The starting design is an 81-residue minibinder that lays two helices against an Asp23/Gls24 family envelope stress response protein from a Dehalococcoidia bacterium. Nothing here is measured in a lab: structures and outcomes alike are computed.

Starting design: DDEDEAYARMYIRAIREIKEYRRELRRAEASGDDSEEGRENKARIRRILKMLYNLARWLLRQLKGPNAEEVLAAARAILNS

Target: MAEEKKNEHGFIGETIIGDEVVASIAGMAAQEIPGVGSLGRSAVRRALTGAFADAAEKARTGVSVEVGKRECIVALQINVMYGHSIPNIINEVRKKVASRLLEFTGLIAKEINIRVVGIDVAASKPQSKVQ

The predicted pose of the binder on its target:
Amino acid sequence: MAEEKKNEHGFIGETIIGDEVVASIAGMAAQEIPGVGSLGRSAVRRALTGAFADAAEKARTGVSVEVGKRECIVALQINVMYGHSIPNIINEVRKKVASRLLEFTGLIAKEINIRVVGIDVAASKPQSKVQ
Amino acid sequence: DDEDEAYARMYIRAIREIKEYRRELRRAEASGDDSEEGRENKARIRRILKMLYNLARWLLRQLKGPNAEEVLAAARAILNS
Repeated sequence: MAEEKKNEHGFIGETIIGDEVVASIAGMAAQEIPGVGSLGRSAVRRALTGAFADAAEKARTGVSVEVGKRECIVALQINVMYGHSIPNIINEVRKKVASRLLEFTGLIAKEINIRVVGIDVAASKPQSKVQ
Repeated sequence: DDEDEAYARMYIRAIREIKEYRRELRRAEASGDDSEEGRENKARIRRILKMLYNLARWLLRQLKGPNAEEVLAAARAILNS
């Protein structure tokens, strides 16, 4: 029965901090970087597949984590606003997520894996020209 | 040291962050910046606040010991200052 490493390391080693907390903090931290839009896949694509969802829940589904005793691993799916440097955004997000997780939880983010899953544009303009 | 203390500390920090981001949102709204960037900045702050409110609510539900009253009093003091 020593194979009880199911959803959290804390089951085996008295984990104090649950995955949902870590995911929430990581998602918040990512959005602190100007140029980061929403997290997770576009709501438009979900409407096309016929699935609807509570927006708050889906916004957090762009973050997954593995939480250990002193460390965690974070995976983020982010959208980046058009006109921002994607490499720079990724670097800033990684730094902010690590910093916030340490501040809130004391956990060291061992890995922060970031995937850009979309490019956002401003909702409506007065965009000057027709394309 | 234990789960309750960790959640209490995180709850208080979340409350402080909420206060700061509400302040930032008010400043952004008062600026009157209706540009594409201004609108996106406000939307971003609102998304951050939504996540922080959800986090704080979840953390509060985990607080069941006698220090919950003290934690709630501290949170009220932060938000009302």

The binder's first helix sets M10, R13 and E17 against target F104, while its second gathers I48, M51 and L52 around target M28. Each variant mutates the parent, the best binder so far, and is compared with it.

## Variant 1

Is M to S at position 10 predicted to make binding less or more avid?

Prediction: Far less avid. Binder M10 rests against target V21 and F104; with serine, no reliable pose emerges. A small polar side chain probably leaves this hydrophobic patch unfilled.

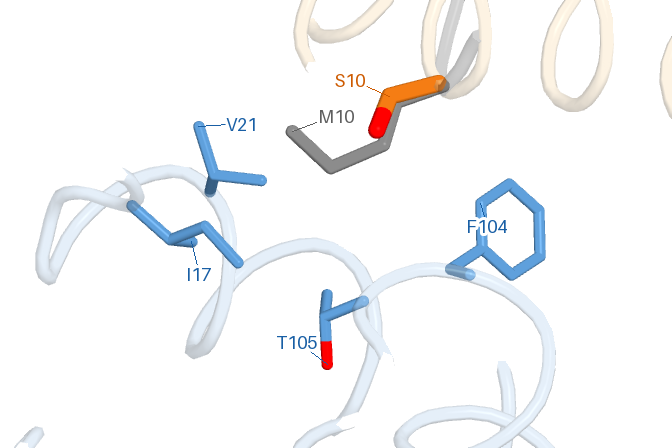
M (gray) to S (orange) at position 10, overlaid on the parent's pose, with target I17, V21, F104 and T105 in blue. Each close-up shows one of several predicted models, with close polar atoms joined by dashes; the discussion ignores those that don't recur across predictions.

## Variant 2

Does A to L at position 6 destabilize the modelled association?

Prediction: No, stability is about the same. In the first helix, alanine grazes target I16, whereas leucine packs against target I17. The added contact brings no evident benefit, so the parent stays.

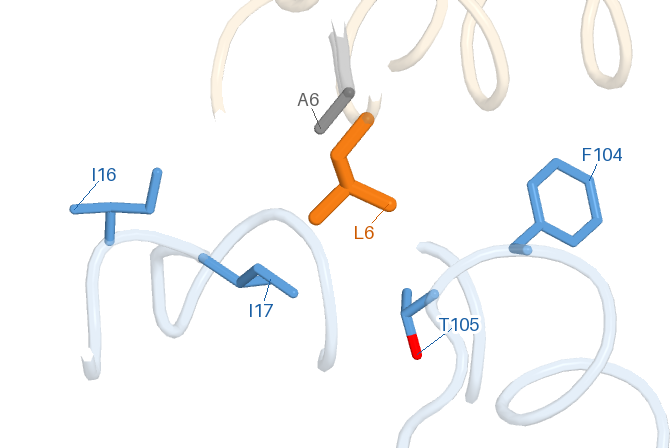
A to L at position 6, with target I16 and I17.

## Variant 3

True or false: R to P at position 47 loosens predicted binding.

Prediction: True, greatly. Arginine hydrogen-bonds to target Q31 and the backbone of target V36. The variant cannot be placed reliably; proline cannot donate those bonds and may also distort the second helix.

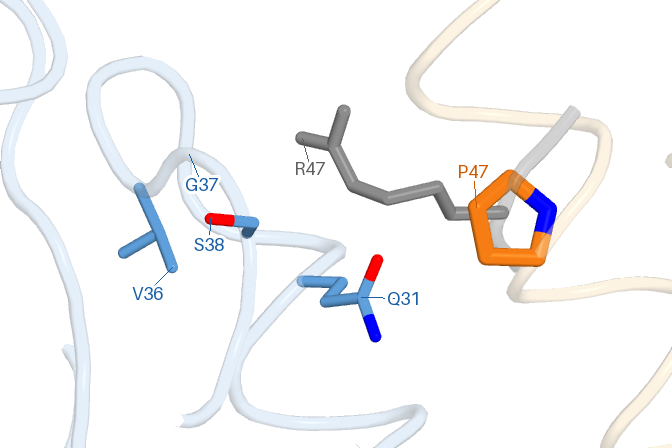
R to P at position 47, with target Q31 and V36.

## Variant 4

Would A to P at position 14 be expected to weaken binding?

Prediction: Yes, severely. Alanine only brushes target F104, yet the variant has no dependable pose. With so little contact to lose, disruption of the first helix is the likelier cause.

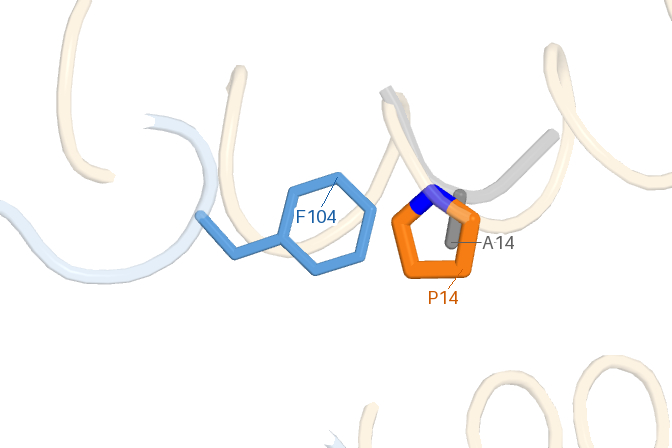
A to P at position 14, with target F104.

## Variant 5

With Y to H at position 21, R to Q at position 39 and L to R at position 55, is predicted binding less or more avid?

Prediction: Far less avid, with no convincing pose. In the parent, Y21 hydrogen-bonds to target E32, R39 skims target S124, and L55 meets target V21. Burying a charge at position 55 could be costly, but no mutation is isolated.

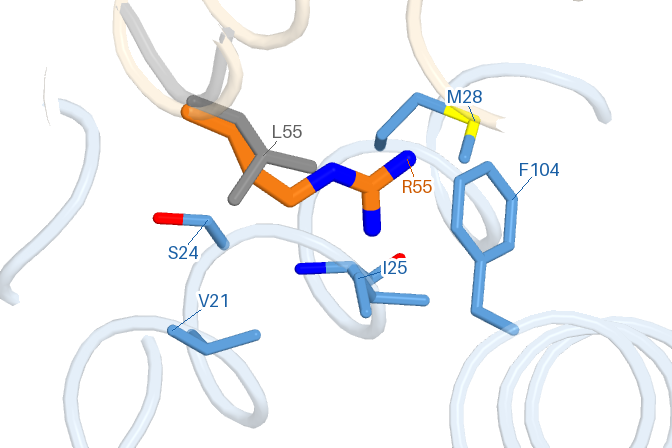
L to R at position 55, overlaid on the parent's pose, with target V21, I25 and M28.

## Variant 6

Do D to L at position 2, Y to W at position 7 and R to W at position 13 destabilize the computed complex?

Prediction: Yes, greatly, leaving its arrangement uncertain. Binder D2 hardly reaches target I16, but binder Y7 hydrogen-bonds to that residue's backbone, and binder R13 forms a salt bridge with target E103. Lost polar contacts and added bulk may both matter.

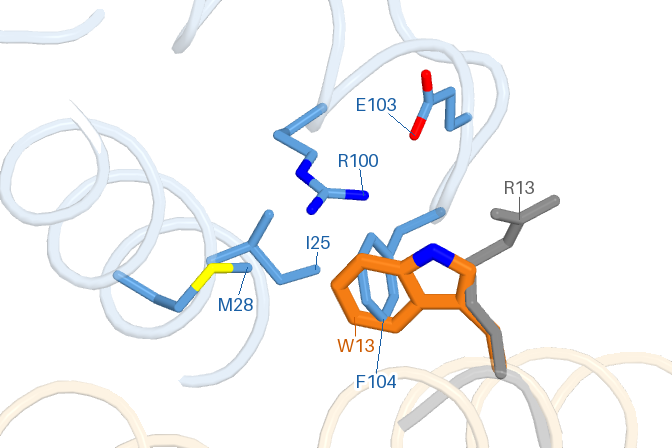
R to W at position 13, overlaid on the parent's pose, with target R100, E103 and F104.

## Variant 7

True or false: E to L at position 17 makes predicted binding less tight.

Prediction: False; it is tighter. Glutamate forms a salt bridge with target R100 but lies near the like charge of target E32. Leucine packs against target R100 and F104, plausibly relieving repulsion while covering nonpolar surface. This variant becomes the parent.

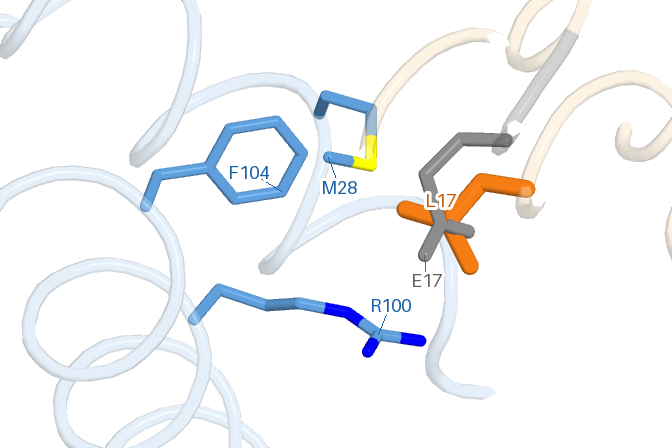
E to L at position 17, with target M28, R100 and F104.

## Variant 8

Would L to A at position 17, E to D at position 37 and R to E at position 44 weaken predicted binding?

Prediction: Yes, sharply, and no trustworthy pose remains. Binder E37 has no lasting contact, but binder L17 covers target F104, and binder R44 hydrogen-bonds to the backbone of target E32. Lost packing and a new acid near that glutamate are both suspects.

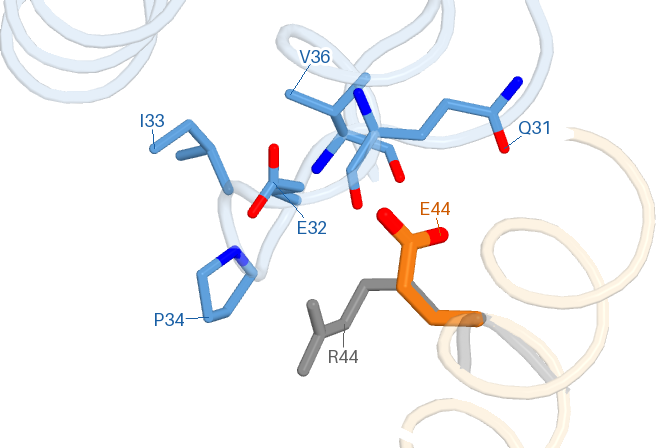
R to E at position 44, overlaid on the parent's pose, with target Q31, E32 and P34.

## Variant 9

Does R to T at position 13 make modelled binding less or more avid?

Prediction: More avid. Threonine gives up a hydrogen bond to the backbone of target E103 but still lies against target E103 and F104. The shorter side chain may let the helices settle differently: binder L55 now reaches target F104 and binder E36 reaches target S124, though some contacts with target G27 and Q31 go. This variant becomes the parent.

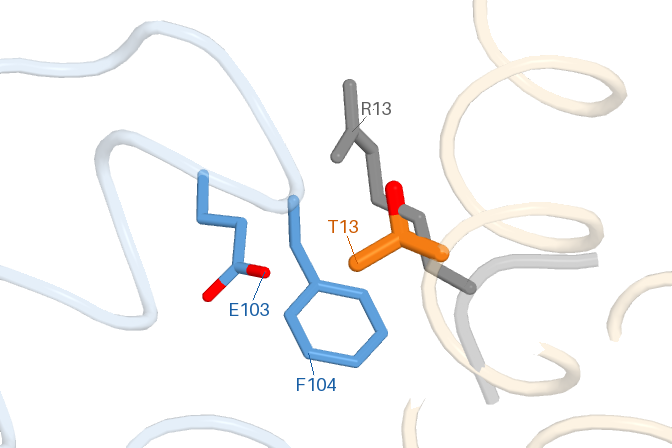
R to T at position 13, with target E103 and F104.

## Variant 10

Does L to F at position 17 make the predicted association less stable?

Prediction: Yes, less stable. Both side chains contact target R100 and F104, while binder E36 loses target S124. The contacts explain little; perhaps the rigid ring fits less comfortably.

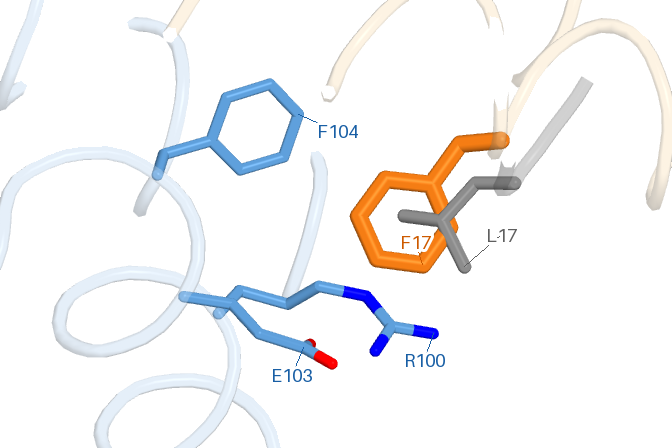
L to F at position 17, with target R100, E103 and F104.

## Variant 11

True or false: E to V at position 36 loosens computed binding.

Prediction: False; binding is roughly equal. Glutamate, in the second helix, touches target A123 and hydrogen-bonds to the backbone of target S124. Valine keeps neither contact, suggesting that both are dispensable. The parent stays.

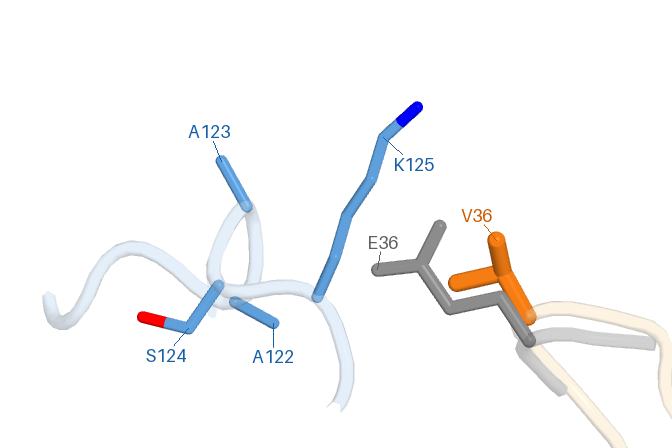
E to V at position 36, with target A123 and S124.

## Variant 12

Would the variant with A to V at position 6 be expected to bind less well?

Prediction: No, about as well. Alanine has no persistent contact here, while valine meets target I16 and I17. As with leucine, the extra packing seems unimportant, and alanine is kept.

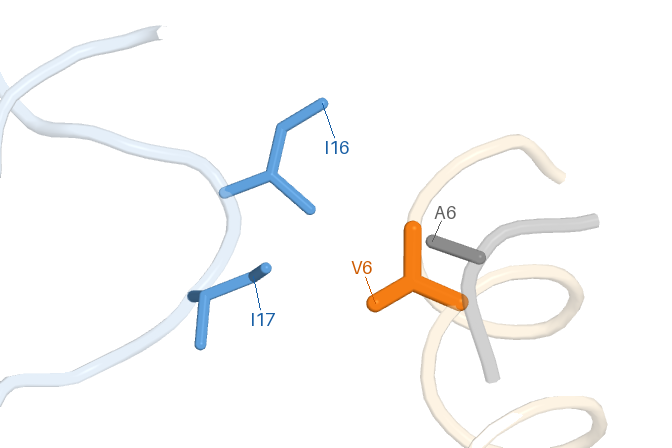
A to V at position 6, with target I16 and I17.

## Variant 13

With M to Y at position 10, A to Y at position 14 and M to S at position 51, is predicted binding less or more avid?

Prediction: Far less avid, in a different pose. Position 10 leaves target I17 for target M28 and E32, position 14 loses target F104, and position 51 moves from target M28 and Q31 to target I17. The new rings may not fit the original arrangement, though losing methionine's packing could also contribute.

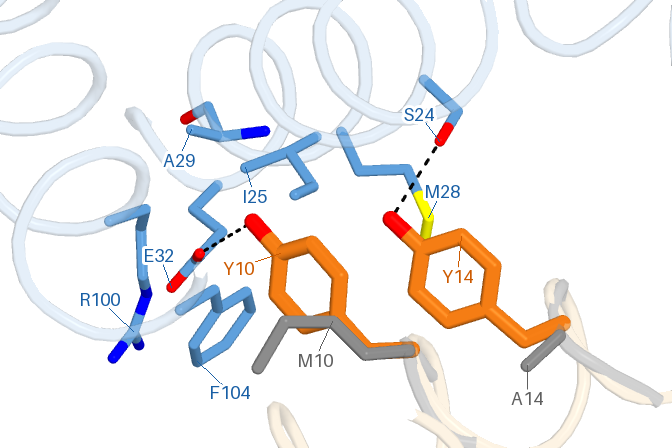
M to Y at position 10 and A to Y at position 14, with the parent overlaid on the variant's pose, beside target M28, E32 and F104.

## Variant 14

Does M to F at position 10 destabilize the modelled complex?

Prediction: Yes, greatly. Phenylalanine keeps methionine's contacts with target I17 and F104 and adds target T105, but the binder shifts. Hydrophobicity alone seems insufficient: the ring is probably too bulky for this site.

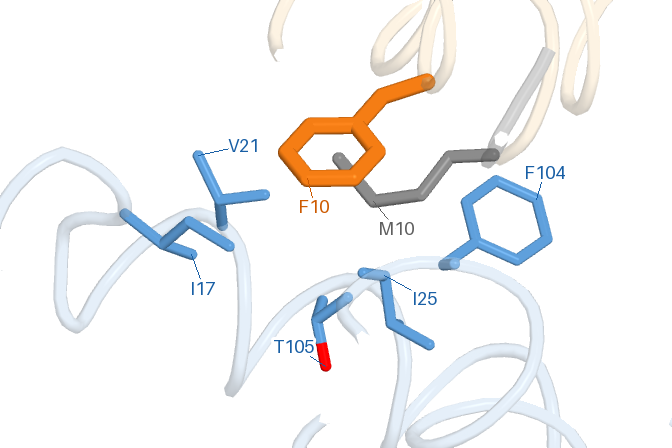
M to F at position 10, with target I17, F104 and T105.

## Variant 15

True or false: D to N at position 2 makes predicted binding less tight.

Prediction: False; it is roughly unchanged. Aspartate only grazes target I16, and asparagine makes no lasting contact, so this charge near the binder's tip appears to matter little. The parent stays.

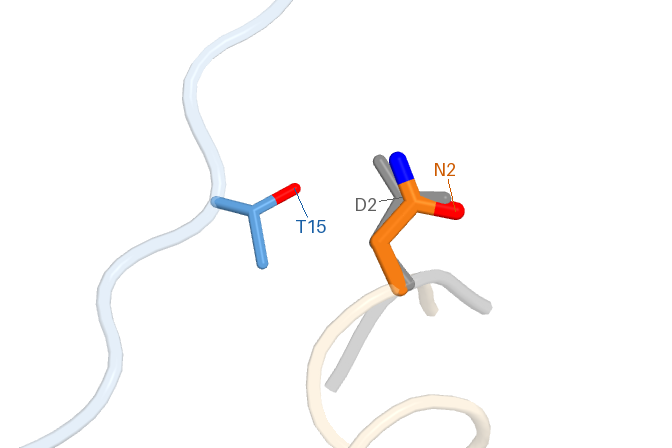
D to N at position 2, with the parent overlaid on the variant's pose, beside target T15.

## Variant 16

Would T to W at position 13 be expected to weaken binding?

Prediction: Yes, by a wide margin. Tryptophan still contacts target E103 and F104, but binder L55 loses target F104. The large ring may prevent the seating that threonine allows.

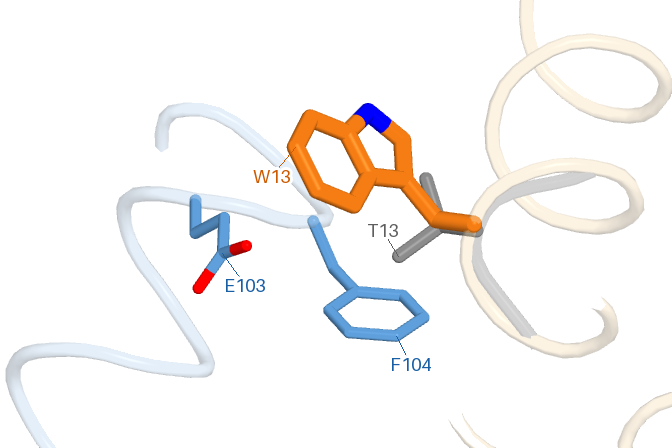
T to W at position 13, with the parent overlaid on the variant's pose, beside target E103 and F104.

## Variant 17

With T to R at position 13, L to Y at position 17 and I to N at position 48, is computed binding less or more avid?

Prediction: Far less avid, with no credible placement. The parent's T13 and L17 both lean on target F104, and its I48 on target E32. Arginine at 13 and a ring at 17 have each fared worse already, and asparagine removes nonpolar surface, so all three may contribute.

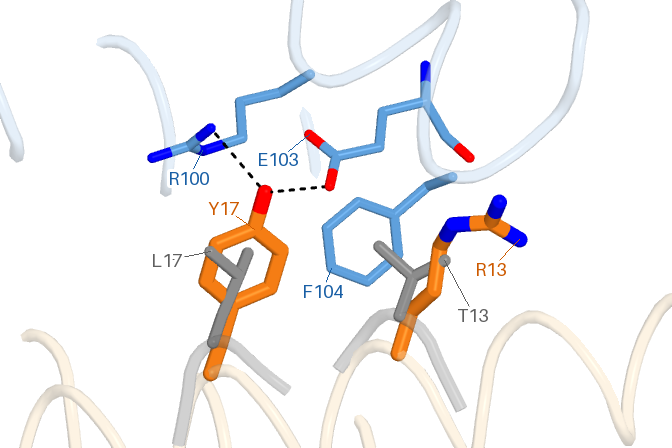
L to Y at position 17 and T to R at position 13, with target R100, E103 and F104.

## Variant 18

Do E to R at position 3, M to I at position 10 and W to H at position 58 make the predicted association less stable?

Prediction: No, it becomes more stable. Position 3 stays against target I16. Isoleucine keeps target I17 and F104 and adds target V21 and T105, while histidine trades tryptophan's packing against target V21 for a hydrogen bond to target E20. Binder Y7 also gains a bond to the backbone of target G18. Snugger packing and better polar pairing may both help, but their shares cannot be separated. All three mutations are kept.

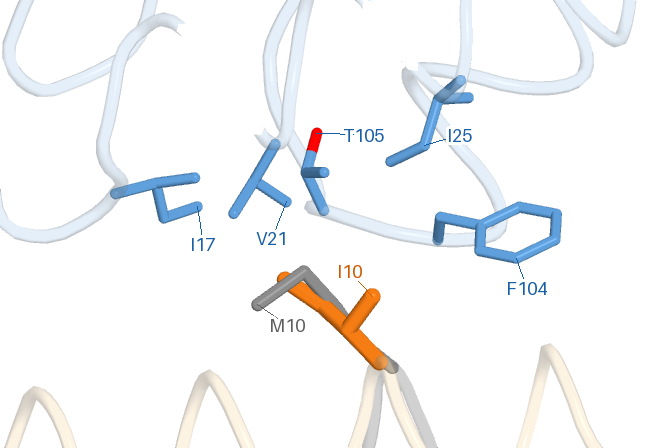
M to I at position 10, with target I17, V21, F104 and T105.

## What the target wants

Variant 18 is the best overall, carrying R3, I10, T13, L17 and H58, and is predicted to bind far better than the starting design.

Final design: DDRDEAYARIYITAIRLIKEYRRELRRAEASGDDSEEGRENKARIRRILKMLYNLARHLLRQLKGPNAEEVLAAARAILNS

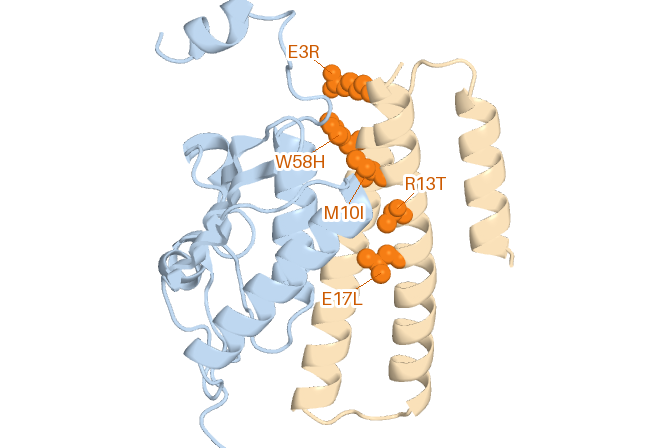
The final complex, with the target pale blue, the binder pale orange and side chains that differ from the start as orange spheres.

The predictions favor moderately sized, uncharged side chains around target F104: isoleucine or methionine at binder position 10, threonine at 13 and leucine at 17. On the second helix, binder I48, M51 and L52 give target M28 a hydrophobic cover, as binder L55 and L59 do for target V21.

Hydrogen bonds border this core, joining binder Y7 to target G18, binder Y21 and R44 to target E32, binder R47 to target Q31, and binder H58 to target E20, though most are never tested alone. Binder positions 2, 6 and 36 tolerate the single mutations tried.

The predictions disfavor aromatic rings at binder positions 10, 13 and 17, serine at 10, and proline within either contacting helix. On the weaker evidence of combined mutations, they also caution against an acid at 44 and polar or charged side chains at 48, 51 and 55.